Interviewer: The target is a phage gp6-like head-tail connector protein from Gammaproteobacteria, with this sequence: MSDYITLDLAKSHLRVLHARDDSYIELLIKAALKAVRNYIDRDFAEVQLKWGVPSDVLPEDLIFAALLIIGDMYQNRAAQTDAALFINIACERLMGPYVKKGVK

The starting binder is this nanobody: QLQLVESGGGLVQAGGSMRLSCAASGSVTYYISGWHRQAPGKQRELVAAILGERTHNDDSVKGRFTISRDNTKNTVYLQMNSLKVEDTAVYYCARVVLTRRFYERYWGQGTQVTVSS

Predicted complex (target, then binder):
Amino acid sequence: MSDYITLDLAKSHLRVLHARDDSYIELLIKAALKAVRNYIDRDFAEVQLKWGVPSDVLPEDLIFAALLIIGDMYQNRAAQTDAALFINIACERLMGPYVKKGVK
Amino acid sequence: QLQLVESGGGLVQAGGSMRLSCAASGSVTYYISGWHRQAPGKQRELVAAILGERTHNDDSVKGRFTISRDNTKNTVYLQMNSLKVEDTAVYYCARVVLTRRFYERYWGQGTQVTVSS
């Protein structure tokens, strides 16, 4: 489950070259994957079965959505106000095809 | 909306200890919480973060600060030991909360921590 996005992949996406935030980025990976899972309201095993991908991967759309979420959380850690976060249109487009129908 | 209330700040002598608390109003599901601090003239910086049982501490506070949570009280704590004058700052709690709108980040209003020599 936590292996879908490696630390190296996340760091490459974030353009982070140092190791100082490694344990923080690992927390962000887990949080982002949980956010994706909650948004689509499907277990990743169901996604893997229904979209025909191996049990240790996710469709690239979901990986990219999680990476965008990681970027948002990492870059905004220092100064963001307490406004409601706006769901990025890109994340919604990436995750939309996987959302469980009929779930409110 | 979710409101975060920090408490526990104040004045303490160097070498002392202090525990900050961050209570959230309302019933929410969370997936990451953290403490940040801002010293005068400096940018706000991450001090510690927690997700489930996993924690992160900034290098400047490793071994001295411990972040923890009590889900039954919807509260996150920062235990600060061996305090130094350079720890003087306004401390803010933050939470990233899973809502029906995806996820939202909330900040507390901040609590002053002053460490005197």

Numbering is sequential along each chain, with no antibody scheme. Where do they meet?

Designer: On a largely helical surface. The binder's CDR2 lies over target S23, Y24, L27 and K30, its CDR3 reaches target I69, D72, M73 and I87, and its framework meets the target loop at R77. All structures and binding effects here are computed, not measured.

Interviewer: Each mutant is compared with the reference, the best design so far. What do D58N and V96I do to the start?

Designer: Predicted affinity increases, and this mutant becomes the reference. In CDR3, V96 only grazes target M73, while the longer isoleucine packs against it. Position 58 in CDR2 has no steady contact either way, so the hydrophobic gain is the likelier cause, though neither edit is isolated.

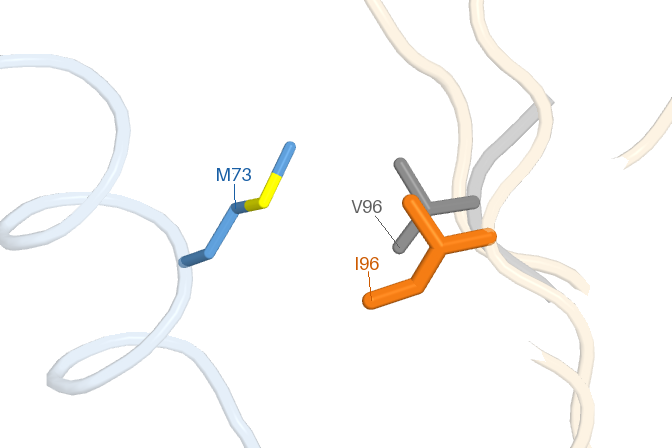
V96I beside target M73, with the old side chain gray, the new one orange and target residues blue. Each close-up shows one of several predicted models, with close polar atoms joined by dashes; only those that persist from model to model count as bonds in the text.

Interviewer: How about H56L, F102M and Y106K?

Designer: Predicted affinity decreases sharply, and the binder cannot be placed reliably. In the reference, H56 in CDR2 hydrogen-bonds to target S23 and the Y24 backbone, which leucine's side chain cannot do. In CDR3, F102 rests on target F86 and Y106 has no lasting contact, so I suspect the edits at 56 and 102.

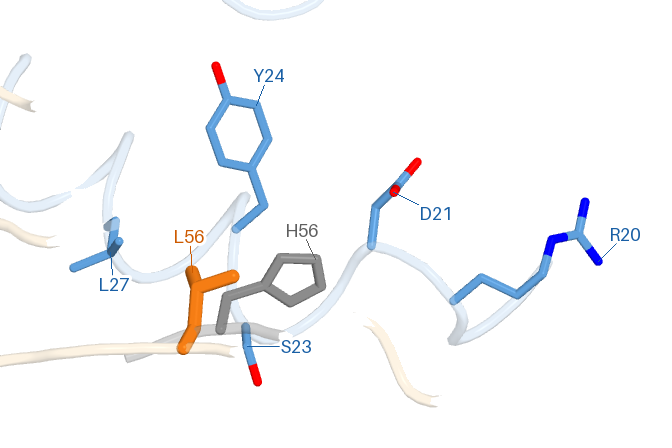
H56L near target S23, Y24 and L27.

Interviewer: And I32V, R100P and F102G?

Designer: They are predicted to impair binding severely, with no dependable pose. Valine shortens I32 in CDR1, which covered target L27, L28 and A31, and glycine removes the ring that met target F86. R100 only brushed the target, but proline and glycine together may also reshape CDR3.

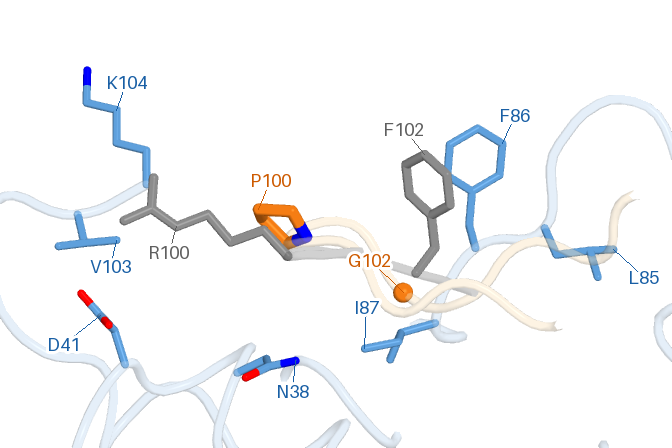
F102G and R100P near target N38, D41, F86 and I87.

Interviewer: What if F102G comes with I32L and H56F?

Designer: Predicted affinity again decreases greatly, and the pose is too uncertain to read. Phenylalanine keeps a ring at 56 but lacks histidine's hydrogen-bonding nitrogens, and leucine moves the branch point at 32. With the ring at 102 also gone, the blame cannot be divided.

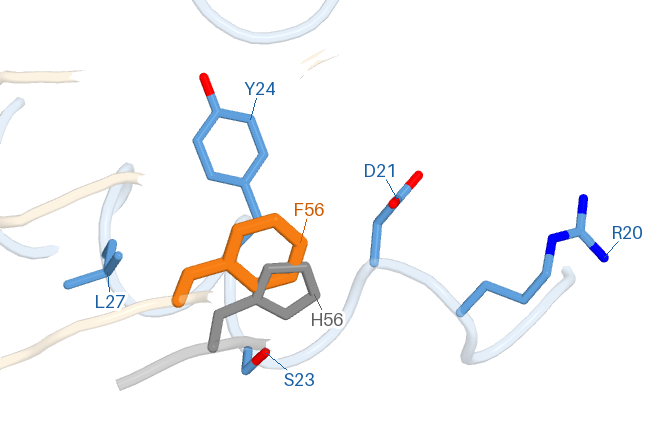
H56F near target S23, Y24 and L27.

Interviewer: What comes of I32V, A49F and Y103L?

Designer: A large decrease in predicted affinity, again without a trustworthy pose. Y103 in CDR3 lay against target I69, M73 and L85 and hydrogen-bonded to target D72, a bond leucine cannot supply. A49 in CDR2 already touched target Y24, so phenylalanine may crowd it, while valine may loosen the packing at 32.

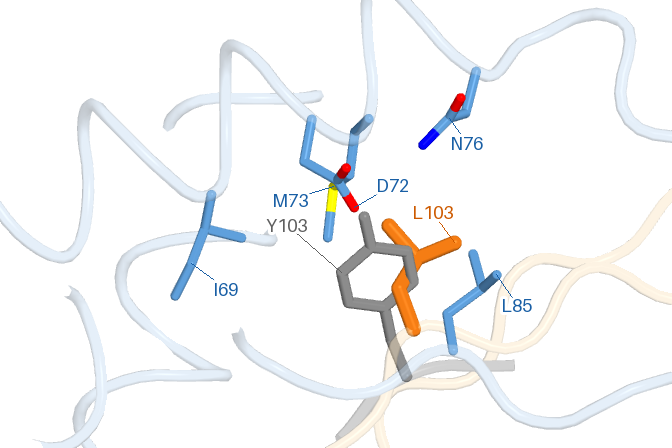
Y103L, with the mutant laid onto the reference pose, near target I69, D72 and M73.

Interviewer: What does R101W do alone?

Designer: Predicted affinity is essentially unchanged, so the edit is not kept. This CDR3 arginine skims target Y39, I87 and E92. Tryptophan settles against I87, and binder F102 regains target M95, but the added contact brings no clear benefit.

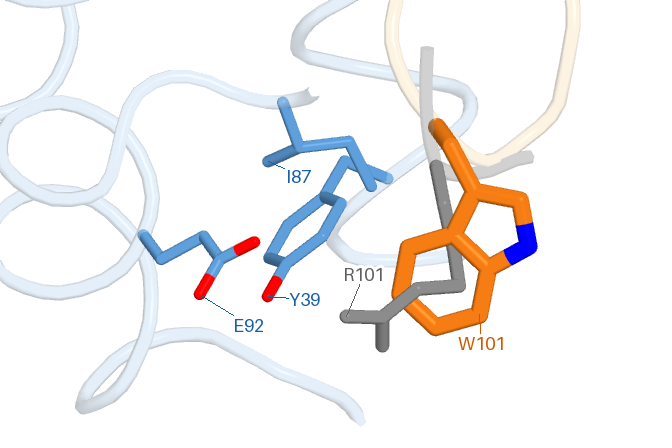
R101W near target Y39, I87 and E92.

Interviewer: How about R54D, F102W and R105Y?

Designer: They are predicted to improve binding, and all three enter the reference. In CDR2, R54 held a positive charge near target K30, and aspartate turns that into a salt bridge. In CDR3, the larger W102 trades target F86 for I69, N88 and C91. R105 hydrogen-bonded to the target backbone at M73 and N76; tyrosine keeps the M73 bond and packs against both residues. Binder L98 loses target A35. Any of the edits could contribute to the gain.

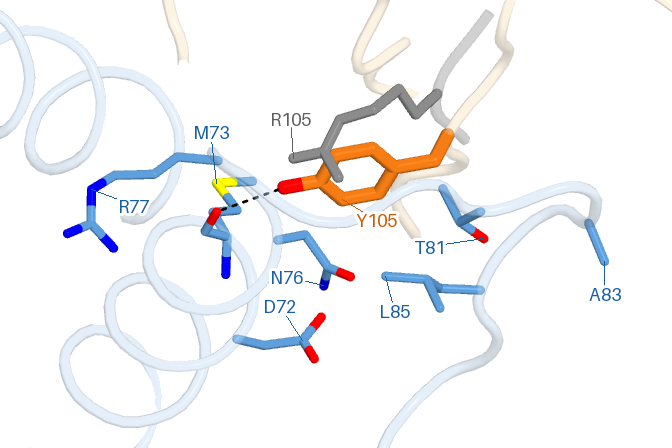
R105Y near target M73, N76 and L85.

Interviewer: And L98I alone?

Designer: Predicted affinity increases, and the edit is carried forward. This CDR3 leucine touched target A31 and K34, and isoleucine adds A35, suggesting that branching nearer the backbone fits this helix better. Elsewhere, binder I32 gains target L27, binder W102 exchanges target N88 for Y39, and binder Y105 loses target M73.

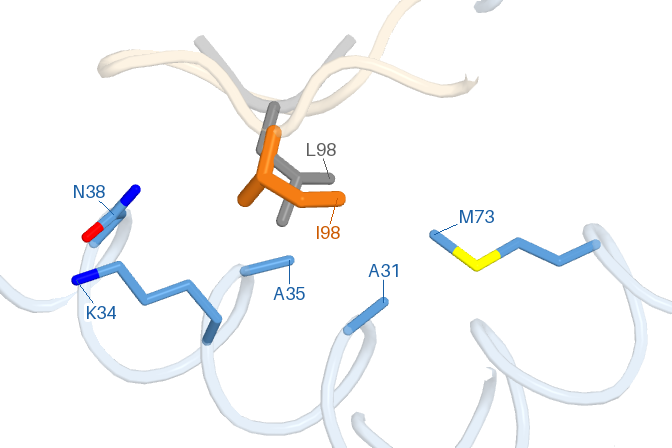
L98I near target A31, K34 and A35.

Interviewer: What happens with T99P and Y103H?

Designer: Predicted affinity decreases steeply. The backbone of T99 in CDR3 hydrogen-bonded to target N38, whereas proline has no steady contact. H103 still bonds to target D72 but no longer covers I69 and M73. Either loss could matter.

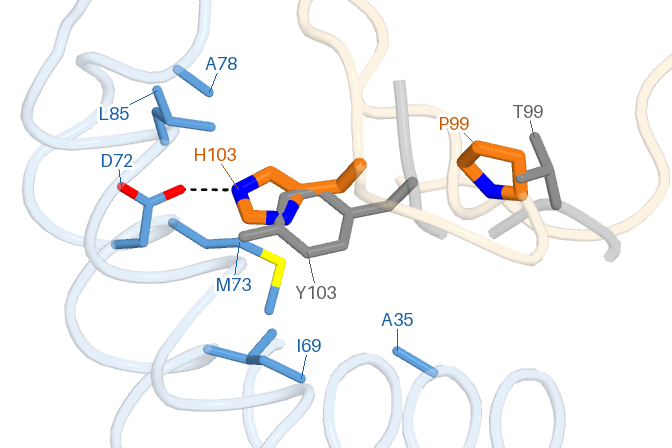
Y103H and T99P near target A35, I69, D72 and M73.

Interviewer: And T99Q with R100G?

Designer: Predicted affinity holds about level, and the reference stays. The backbone bond to target N38 disappears, while position 100 remains at the fringe. Binder W102 loses target I87 but gains a hydrogen bond to N88, which may compensate. The N38 bond therefore seems dispensable, at least here.

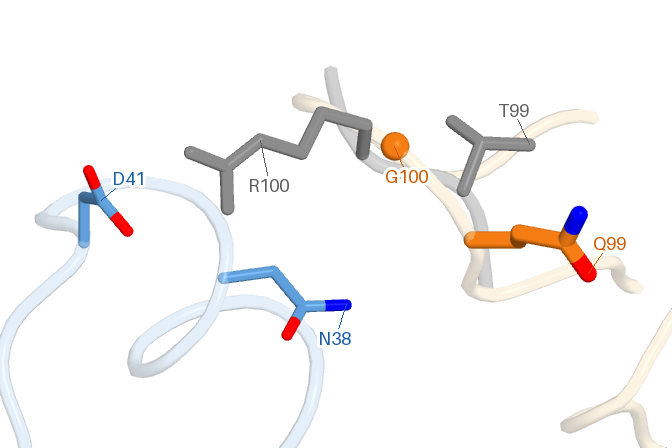
R100G and T99Q near target N38 and D41.

Interviewer: What about H56Y and I98F?

Designer: The pair is predicted to impair binding badly. Tyrosine still lies on target S23 and Y24, but the hydrogen bond moves from S23 to D21. F98 leaves target K34 and reaches M73, while binder I32 loses target L28. The bigger side chains may disturb a close fit.

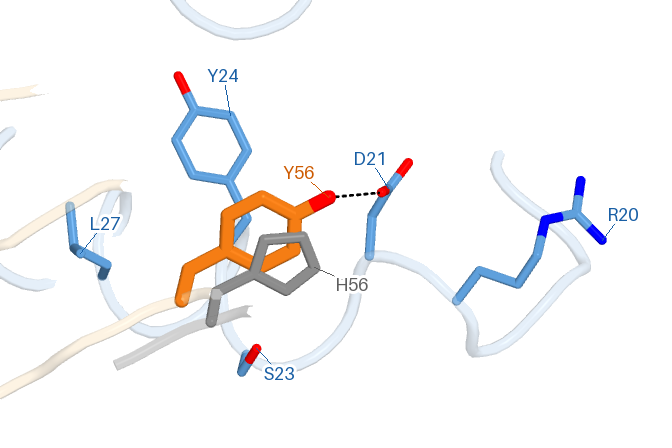
H56Y near target D21, S23 and Y24.

Interviewer: How do L51F, Y103S and Y105A fare?

Designer: Predicted affinity decreases greatly, and the pose shifts. Serine keeps the hydrogen bond to target D72 but loses tyrosine's packing, and alanine gives up the packing against target N76 and L85. In CDR2, F51 adds target A31 to L27 and K30. As with histidine at 103, the D72 bond alone seems insufficient, although the accompanying edits cloud that reading.

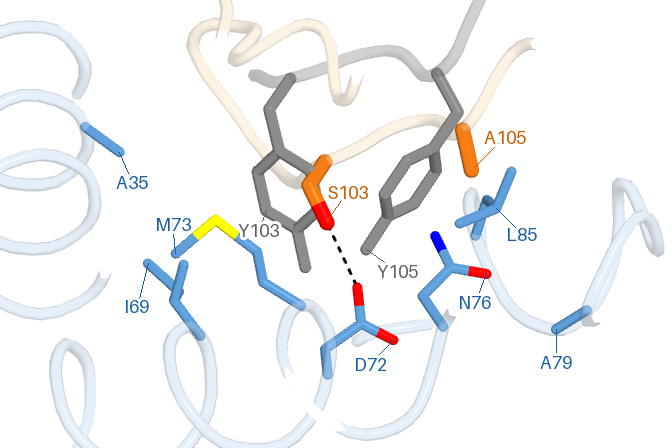
Y103S and Y105A near target I69, D72, M73 and N76.

Interviewer: What do Y30Q and R100A give?

Designer: A large decrease in predicted affinity. Y30 in CDR1 lay against target K34, whereas glutamine makes a backbone hydrogen bond there. A100 moves in against target Y39 and M95, but binder W102 loses Y39 and binder I98 loses K34. The new contacts may come at the expense of better ones.

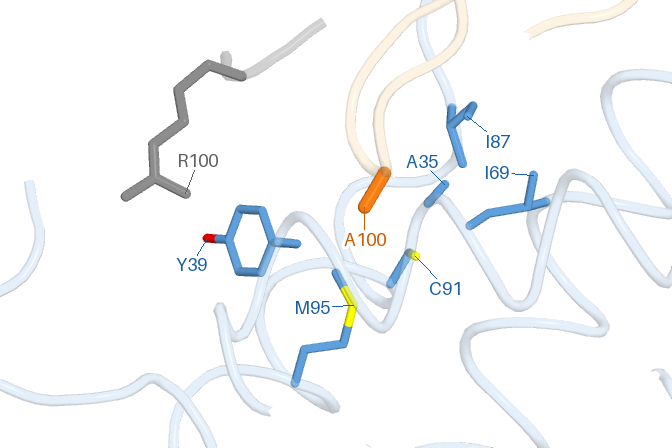
R100A, with the old binder laid onto the new pose, near target Y39, I87 and M95.

Interviewer: And L51F with W102G?

Designer: They are predicted to impair binding strongly. W102 spanned a hydrophobic target patch of Y39, I69, I87, C91 and M95, while glycine merely brushes the loop around I87. F51 adds target A31 and K34. Uncovering that patch is a likely cost, though F51 may contribute.

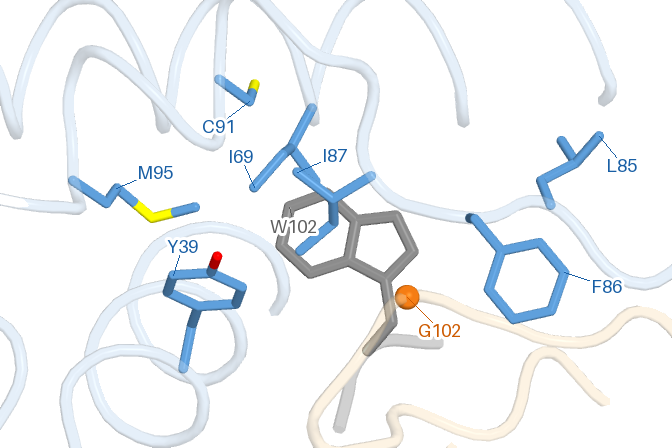
W102G near target Y39, I69, I87, C91 and M95.

Interviewer: What about H56I and E104M?

Designer: Predicted affinity decreases sharply despite new packing. Isoleucine adds target L27 but loses the hydrogen bond to S23. In CDR3, E104 hardly met the target, while methionine lies along target D82, A83 and A84. Binder I32 loses target L27 and L28, and framework H36 loses its bond to the target R77 backbone, so the losses apparently outweigh the gains.

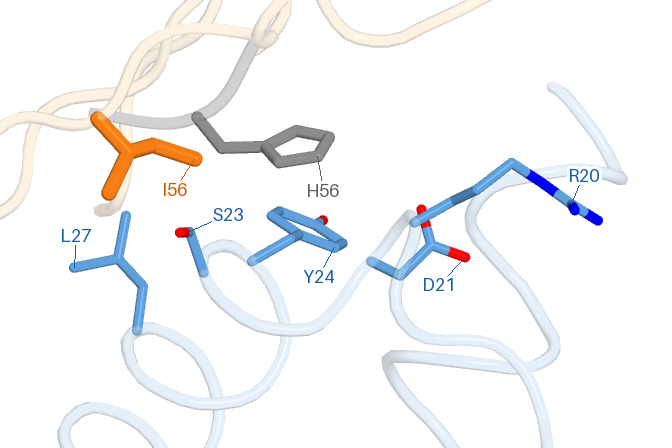
H56I near target S23, Y24 and L27.

Interviewer: How do I32Q and Y105I compare?

Designer: Predicted affinity decreases by a wide margin. Polar glutamine keeps target L27 but loses L28 and A31, a nonpolar surface that probably favors isoleucine. I105 only grazes target M73 and N76, where tyrosine rested on N76 and L85. Binder W102 also leaves much of its patch.

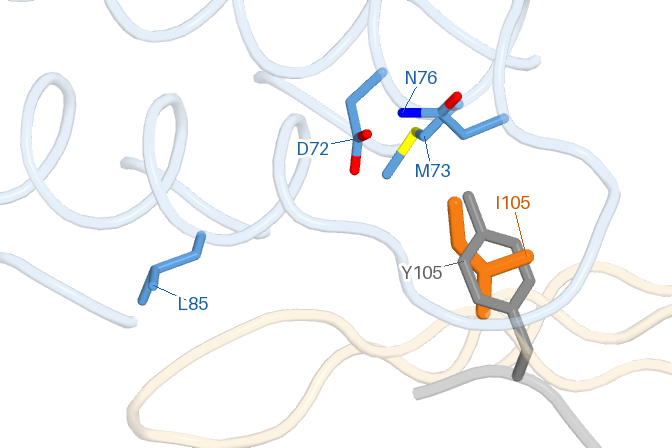
Y105I near target M73, N76 and L85.

Interviewer: And R100Y with E104I?

Designer: They are predicted to impair binding severely. Both positions make only glancing contact before and after, so their own contacts do not explain it. Binder R101 gains a salt bridge to target E92, but binder W102 loses target Y39 and M95, hinting at an indirect effect on CDR3.

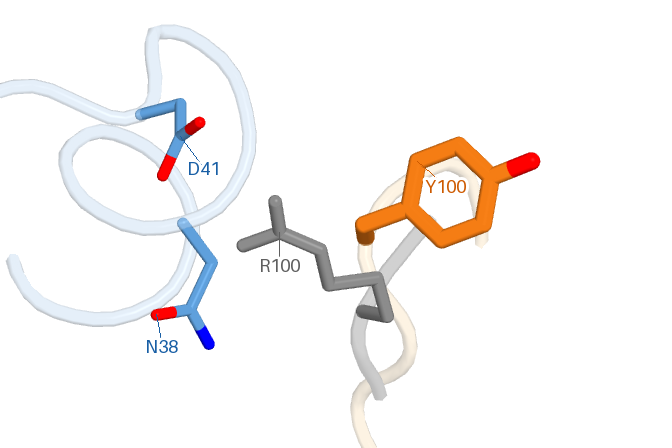
R100Y near target N38 and D41.

Interviewer: What follows from L51F and D54R?

Designer: A steep decrease in predicted affinity. Arginine finds a salt bridge with target E26, but replaces the one to K30 with neighboring positive charges. F51 again adds target A31, while binder I32 loses target L28 and binder I96 loses target M73. Repulsion and crowding are both plausible.

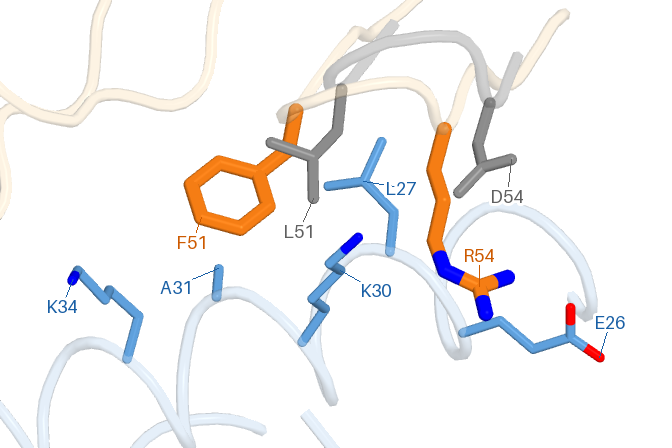
L51F and D54R near target E26, K30 and A31.

Interviewer: And D54T, T99R and Y105W?

Designer: Predicted affinity decreases greatly. Threonine offers target K30 a hydrogen bond in place of the salt bridge, R99 loses the backbone bond to target N38, and W105 adds target R77. Binder I32 and I96 both lose packing. The missing charge or the added bulk could be responsible.

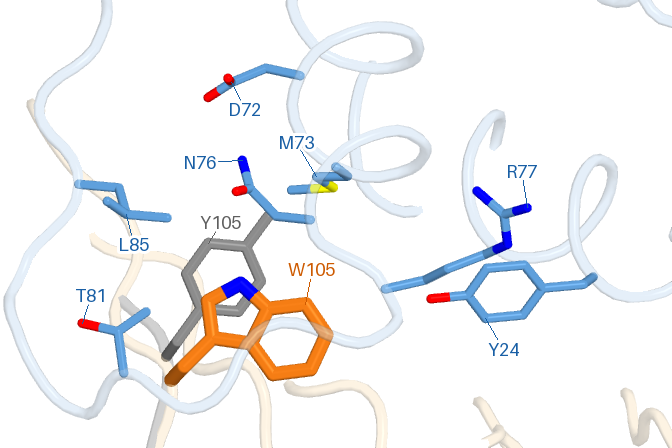
Y105W near target N76, R77 and L85.

Interviewer: Which design ranks highest overall?

Designer: The L98I mutant, which also carries R54D, D58N, V96I, F102W and R105Y. Its predicted affinity is far above the start's, with moderate confidence in the modelled interface. Its sequence is: QLQLVESGGGLVQAGGSMRLSCAASGSVTYYISGWHRQAPGKQRELVAAILGEDTHNNDSVKGRFTISRDNTKNTVYLQMNSLKVEDTAVYYCARIVITRRWYEYYWGQGTQVTVSS

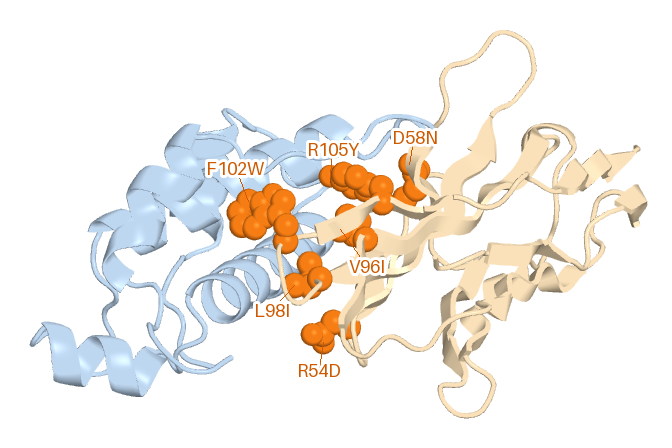
The whole final complex, with the target pale blue, the binder pale orange and side chains that differ from the start as orange spheres.

Interviewer: What does this target want from a binder?

Designer: The predictions favor compact hydrophobic side chains against its helices: binder I32 on target L27, L28 and A31, binder I96 on target M73, and binder I98 on target A31, K34 and A35. Only the gain at 98 is isolated.

They also favor aromatics in CDR3: W102 across the target patch around Y39 and I87, Y103 covering target I69 and M73 while bonding to D72, and Y105 against target N76 and L85. In CDR2, they favor an acid at 54 facing target K30, and histidine at 56 bonding to target S23 while resting on Y24.

They weigh against shrinking those aromatics, a positive charge at 54, replacing H56, and extra bulk at 49, 51 or 98, though these warnings all come from combined edits. New contacts look worthwhile only when the main packing survives.